Tuning a minibinder against a FecI-like sigma factor

The starting design was a helical minibinder of 68 residues, set against a mostly helical patch of the Sigma-24 (FecI-like) protein from Plesiocystis pacifica. All structures here were modelled, and every verdict on binding is a prediction from those models, not a measurement.

Target sequence: MGATRRAPRLGEAFEAIYTEHFPFVWRTLLHLGVPRGVAEDAAQEVFIVVHRRLGSWDPEVSLRSWLYGICRRVASGQRRSHHRHRRKLAALPRPEDAPPPDQRVASRRDLARLHRALERLDPDTREAFLMAELEGMSFREISEATGTNPNTIYSRVRKARAAARACLASADEESTT

Starting binder: MLRWLRRINFTPESGIRAIIEEFGFDLSDPQFRRVFARLEARAGSARNPQELIDLLDEVAEEVEEEDR

A model of the two together, with the target as the first chain:
């Protein structure tokens, strides 16, 4: 068995995934409701799982769908362990640029309006929109991550896009006074 | 994602195939068969990938309204 020849490749694959996808993991945890105060701990926990299970990842499942599933499990577990603040994790770099950018160049009012419009949507529709529009996940990837038919994902994203478009059109009219 | 469409010469037929492939639409669903049949019928008016996506959204809304 050539297992030792494979170990450096998995280590290299893990490092690449960590570097490339840490921002995705961090944003996903925040979108799943992990408080910022524990998001670093949660992200570290996600990558411990990734490191442990990367060798058994099925490449027929997209990497982002697989990572999203791990994030969901960690986010759920973080809620249960939130009041048990005993773990001390090694300091991971805080991803200052990893979260979706606060839209300081774009209007803060437009961002707040969009947030409120999305809040009126049911949670599944809002989640599908965030995965598609902010994370750039394909409807197939979202379907894999959530277990929801791609046609349903498309209909949810279309509904959410219409709400966002209407919100932004109103903002443009106010800006042009 | 529409990166494939932007990199090659766009035709409505190639755009529709790319949308189905990229988005993973399930055309065993009769509602979506109607969506895509109607999209094919109108796709000649789409001049670029974004117009094709806009048309898909319009057609999907029409079909969804008819089924309510």
């Amino acid at each position: 068995m050539g297992a030792t020849r494979r170990a450096p490749r998995l280590g290299e694959a893990f490092e690449a995934i960590y570097t490339e996808h840490f921002p995705f993991v961090w944003r996903t945890l925040l979108h799943l409701g992990v408080p910022r105060g524990v998001a670093e701990d949660a992200a570290q926990e996600v990558f411990i799982v990734v490191h442990r299970r990367l060798g058994s990842w099925d490449p027929e499942v997209s990497l982002r769908s697989w990572l999203y599933g791990i994030c969901r499990r960690v986010a759920s577990g973080q809620r249960r362990s939130h009041h048990r603040h005993r773990r001390k994790l090694a300091a991971l770099p805080r991803p200052e640029d990893a979260p979706p950018p606060d839209q300081r160049v774009a209007s803060r009012r437009d961002l707040a309006r969009l947030h409120r419009a999305l809040e009126r949507l049911d949670p599944d529709t809002r989640e599908a929109f965030l995965m598609a529009e902010l994370e750039g996940m394909s409807f197939r990837e979202i379907s894999e991550a959530t277990g929801t038919n791609p046609n349903t994902i498309y209909s949810r994203v279309r509904k959410a896009r219409a709400a966002a478009r209407a919100c932004l059109a109103s903002a443009d009219e106010e800006s042009t006074t | 994602m529409l990166r494939w469409l932007r990199r090659i010469n766009f035709t409505p037929e190639s755009g529709i195939r790319a949308i189905i492939e990229e988005f993973g639409f399930d055309l065993s669903d009769p509602q979506f068969r109607r969506v895509f049949a109607r999209l094919e019928a109108r796709a000649g008016s789409a001049r670029n990938p974004q117009e094709l996506i806009d048309l898909l959204d319009e057609v999907a809304e029409e079909v969804e309204e008819e089924d309510r």

The binder's F25, F32, L56 and A60 gathered around target Y154, and its D57 hydrogen-bonded to that tyrosine. Target R158 lay against D57 and A60 on the binder's fourth helix and formed salt bridges with E61 and E64. Elsewhere, binder F23 rested on target F139, the backbone of binder E21 hydrogen-bonded to target R140, and binder D26 and D29 engaged target N151. Each mutant was compared with the incumbent, the best design up to that point.

The first mutant, F25Y with A60D, was predicted to bind far worse. Both original residues touched target Y154, and their replacements left no reliable pose. Aspartate might seem to suit nearby target R158, but burying its charge may have been costly.

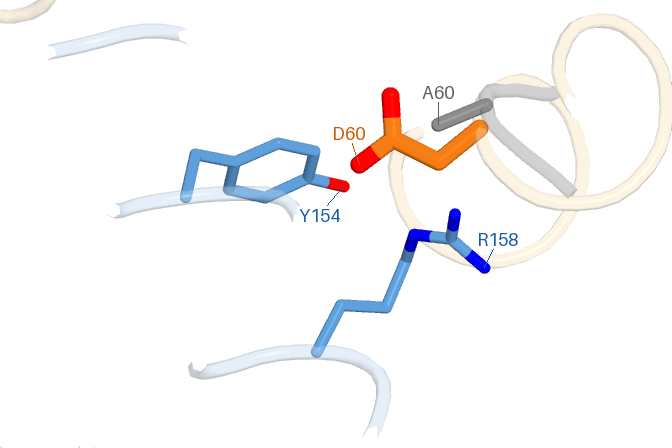
A60D laid onto the earlier pose near target Y154 and R158, with the old side chain gray, the new one orange and target residues blue. The close-ups each come from a single predicted structure, whose polar contacts are dashed; a bond that most other predictions lack is treated as absent in the text.

L56W with A60Q also ranked far lower, and its placement was uncertain. Both swaps enlarged side chains where the fourth helix met target Y154, so crowding is a plausible cause.

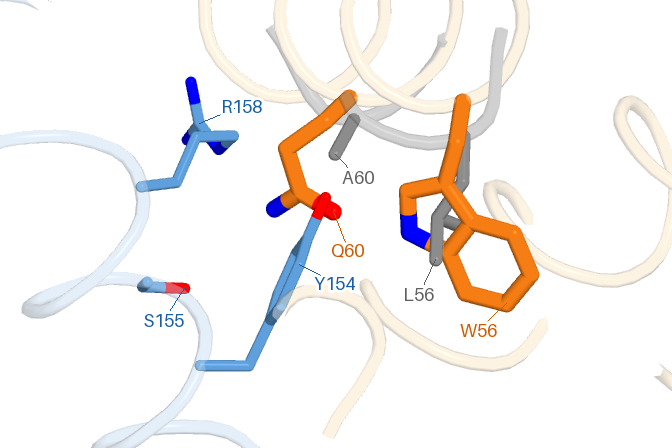
A60Q and L56W laid onto the earlier pose, with target Y154, S155 and R158.

R17E with E61D was predicted to be neutral and was not kept. Binder position 17 had no lasting target contact with either charge. At 61, the shorter aspartate still reached target R158 and preserved the salt bridge.

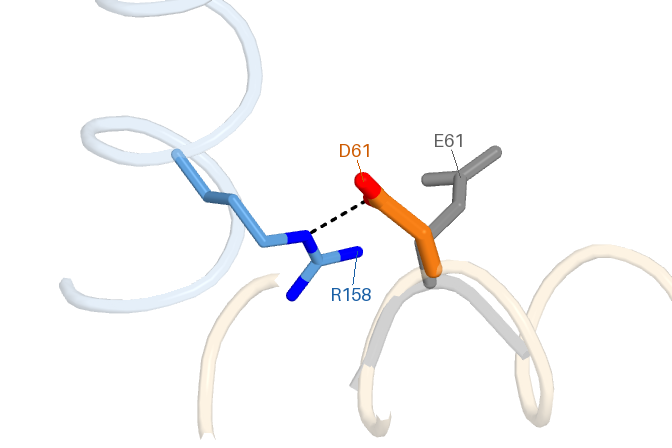
E61D beside target R158.

For F23Y with F25Y, predicted affinity was far lower. Each swap added a hydroxyl to a ring that had rested on a target aromatic, F139 and Y154 respectively. No dependable complex emerged to show which was unwelcome.

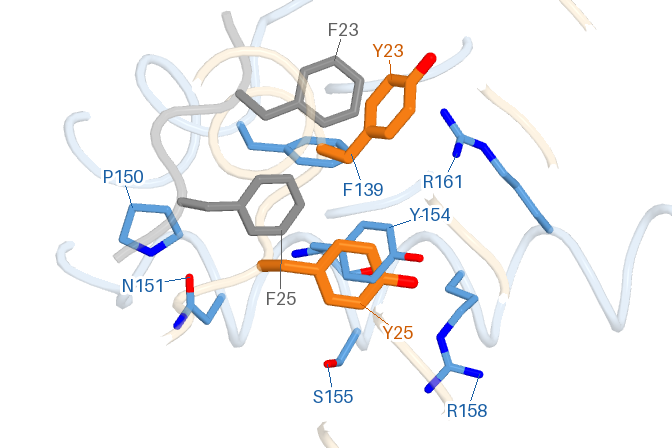
F23Y and F25Y on the earlier pose, with target residues including F139 and Y154.

I20V with D57N ranked level with the start, which remained the incumbent. Binder position 20 made no steady contact before or after. N57 kept the hydrogen bond to target Y154 and the packing on target R158, suggesting that the charge was dispensable here. Binder F23 also gained contact with Y154, to no evident benefit.

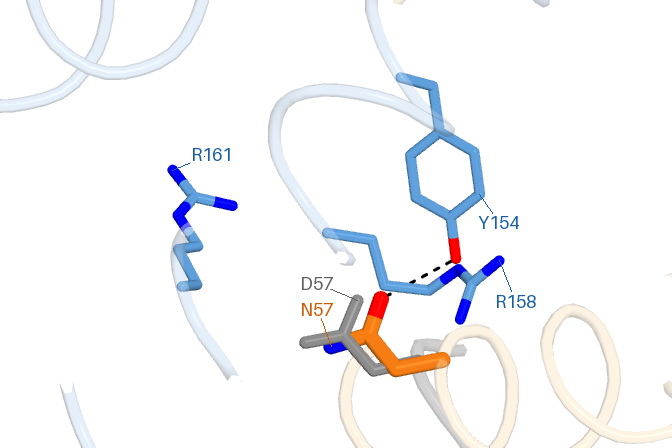
D57N with target Y154, R158 and R161.

F23Y with L56V left predicted affinity about the same and was set aside. Binder Y23 lay against both target F139 and Y154, while the smaller V56 only grazed Y154 and lost its backbone hydrogen bond. Binder D57 gained such a bond, so gains may have offset losses. The tolerance of Y23 cast suspicion on F25Y in the double tyrosine mutant.

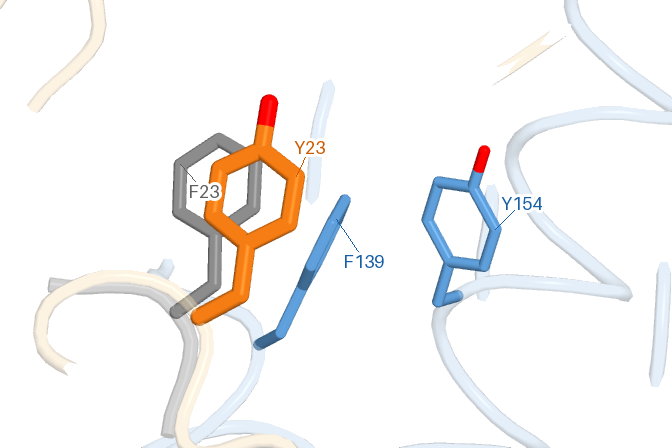
F23Y with target F139 and Y154.

F25I with A60Q was computed to be strongly unfavorable, with no trustworthy binding mode. A branched side chain replaced the loop's flat ring against target Y154, and glutamine again demanded more room than alanine. Either could have disturbed the fit.

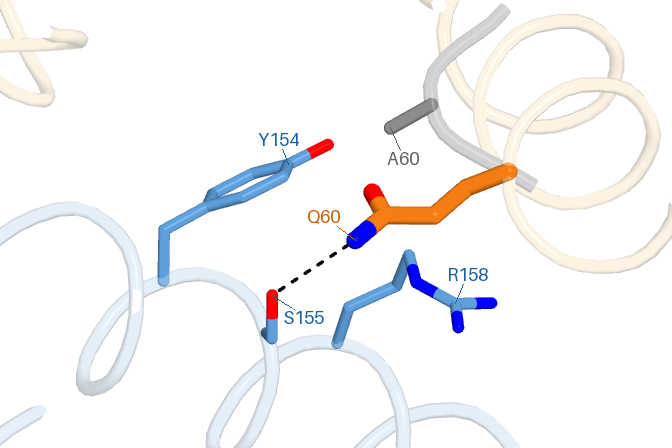
A60Q with target Y154, S155 and R158.

M1N with F25M was predicted to bind better and became the incumbent. Binder position 1 had no steady contact in either form. M25 settled on target P150 instead of Y154, while binder F23 gained packing on Y154 and binder D57 added a backbone hydrogen bond to it. A flexible, nonpolar methionine may have let its neighbors fit more closely, although the swaps were not tested separately.

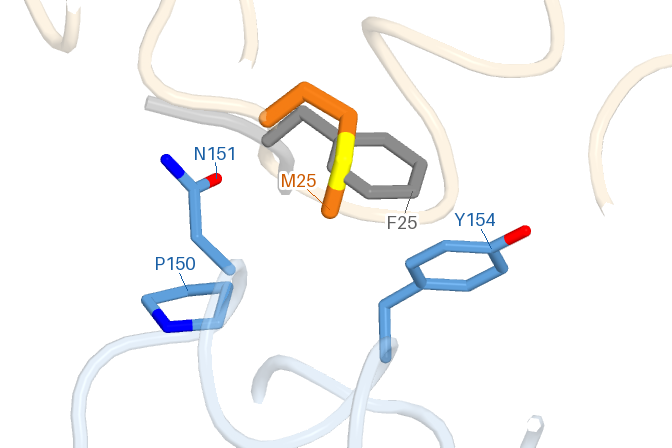
F25M with target P150, N151 and Y154.

On this new background, D57N with E64F ranked far lower and could not be placed with confidence. In the incumbent, binder D57 formed a salt bridge with target R161, and binder E64 with target R158. Removing both charges plausibly cost too much, though the new ring could also have interfered.

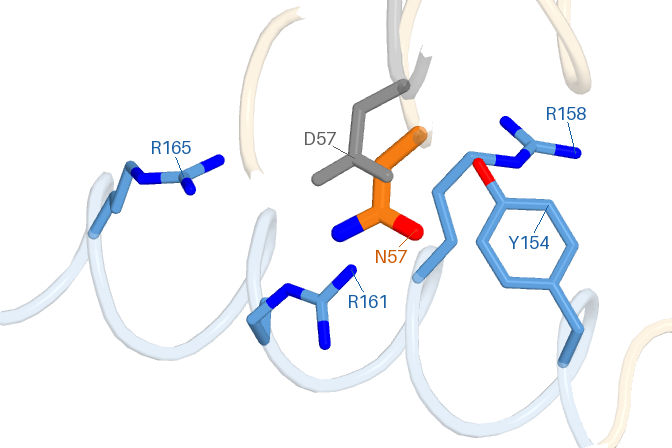
D57N on the earlier pose, with target Y154, R158, R161 and R165.

D57R with A60Y was predicted to be strongly deleterious. The pose was unresolved, but arginine would have brought positive charge toward target R158 and R161, and tyrosine would have crowded the spot where alanine met target Y154.

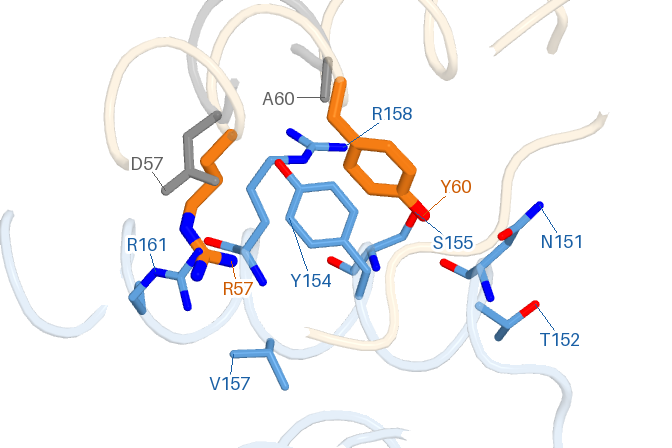
D57R and A60Y on the earlier pose, with target residues including Y154, R158 and R161.

E21K with F32R had far lower predicted affinity and no settled pose. Binder E21 had bonded through its backbone to target R140, and F32 on the third helix had covered target N151 and Y154. Lost aromatic packing and added positive charge near an arginine-rich surface could both have contributed.

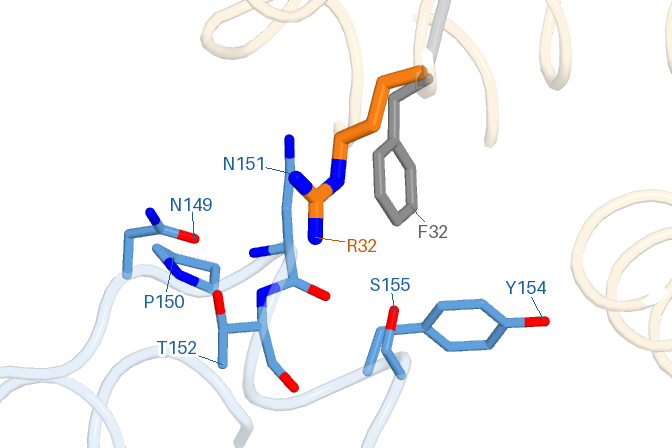
F32R on the earlier pose, with target residues including N151 and Y154.

N1T with E61W was predicted to bind much worse, and the modelled complex was unreliable. Binder N1 had held no steady contact, so the likelier cause was trading the salt bridge to target R158 for a bulky, uncharged ring.

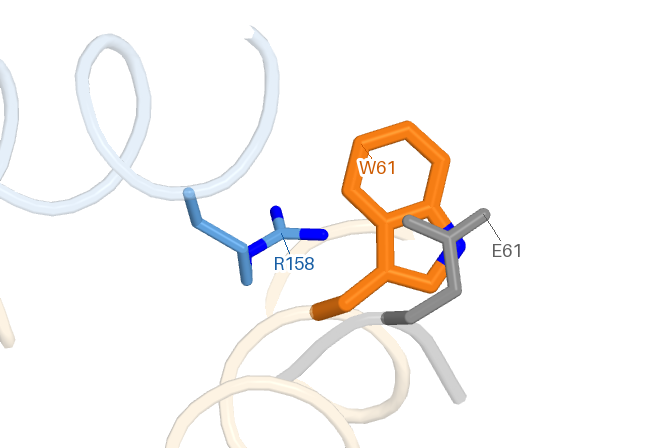
E61W on the earlier pose, beside target R158.

F23Y with D26T was computed to be highly unfavorable, leaving the binder's position in doubt. Binder F23 had touched target F139 and Y154, and the backbone of binder D26 had bonded to target N151. Branched threonine may have distorted that loop, but Y23 had been tolerated only before M25 arrived and could not be cleared.

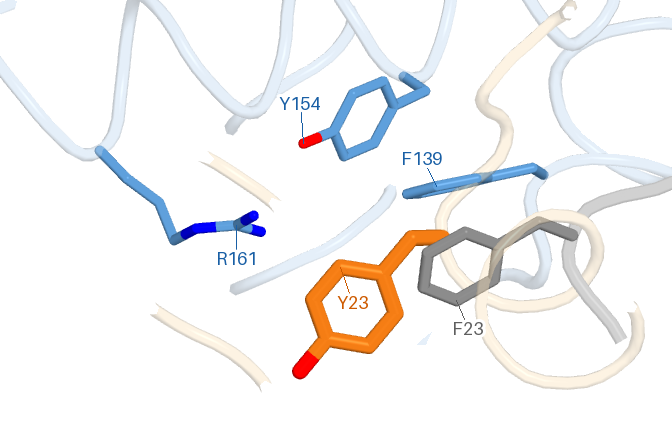
F23Y on the earlier pose, with target F139, Y154 and R161.

F23I with G24N ranked lower. Binder I23 still met target F139 and Y154, and N24 leaned on target P150, which glycine had only brushed. However, binder L56 and D57 lost their backbone hydrogen bonds to Y154, suggesting that changes around the loop had shifted how the fourth helix sat.

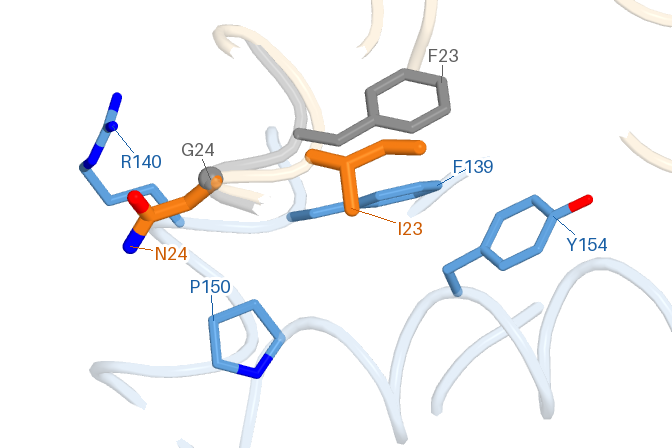
F23I and G24N with target F139, R140, P150 and Y154.

With A60R and E61Y, predicted affinity was far lower and no clear pose remained. The pair put a large positive residue beside target R158 while removing an acidic partner, probably spoiling both shape and charge matching.

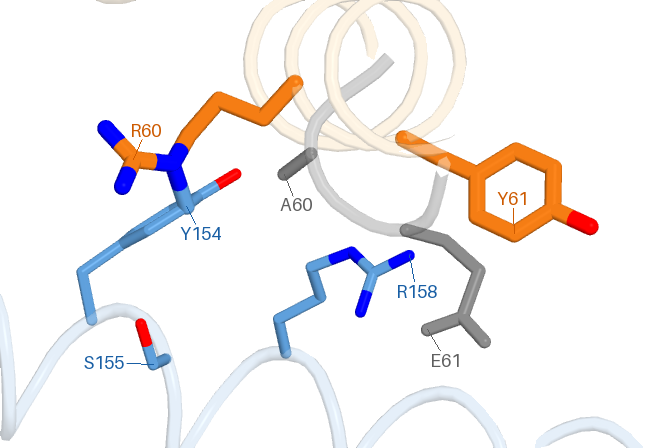
A60R and E61Y on the earlier pose, with target Y154, S155 and R158.

F23Q with E61D was predicted to be beneficial, and both swaps were carried forward. Binder Q23 gave up contact with target Y154 but nestled against target S138 and F139. It hydrogen-bonded to the backbone of F139 and paired backbone to backbone with target R140. Binder M25 gained packing on target F139 and N151, while D61 kept the bridge to target R158. Since E61D had appeared in a neutral mutant, glutamine's polar contacts are the likelier explanation, though F23Q was never tried alone.

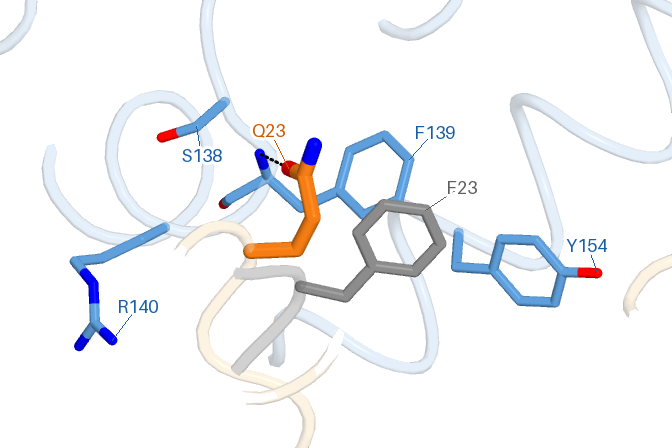
F23Q with target S138, F139, R140 and Y154.

N1M with F32M ranked about the same, so the incumbent stayed. Binder N1 had by now come to rest on target E133, whereas M1 lay on target F139 and Y154. Binder M32 kept contact with target N151 but lost Y154, so the changes may have cancelled.

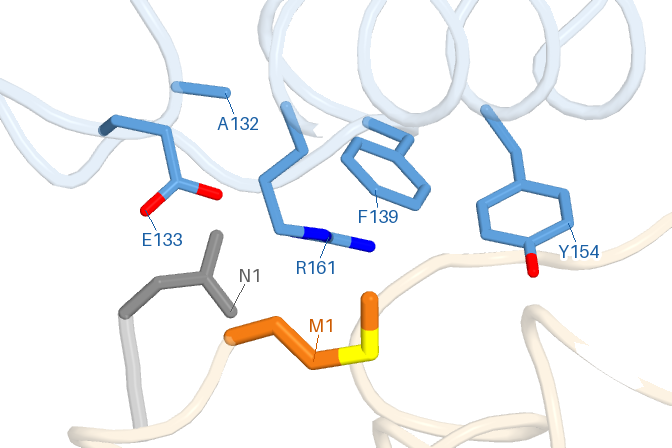
N1M with target residues including E133, F139 and Y154.

The best design overall carried M1N, F23Q, F25M and E61D. It ranked higher than the start, and its interface was modelled with confidence.

Final binder: NLRWLRRINFTPESGIRAIIEEQGMDLSDPQFRRVFARLEARAGSARNPQELIDLLDEVADEVEEEDR

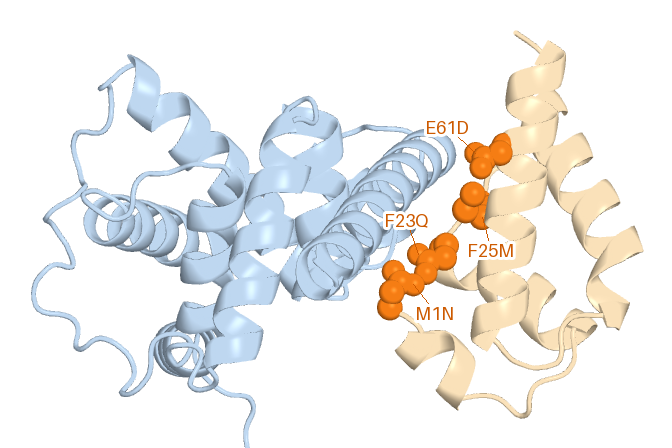
The final complex, with the target pale blue, the binder pale orange and side chains that differ from the start as orange spheres.

The predictions favored a binder that enclosed target Y154 and offered acids to the arginines beside it. On the fourth helix, that meant nonpolar L56, small A60, D57 toward target Y154 and R161, and acids at 61 and 64 toward target R158, with either aspartate or glutamate serving at 61. Across the site, the preferred combination was glutamine at binder position 23, bonding to the target backbone around F139, and flexible methionine at 25. Binder D26, D29 and a nonpolar residue at 32 held target N151.

Because swaps came in pairs, blame for any single one remains an inference. Still, the predictions disfavored every mutant that enlarged binder A60, put tyrosine or isoleucine at 25, replaced the acid at 61 or 64 with an aromatic ring, or added positive charge at the interface.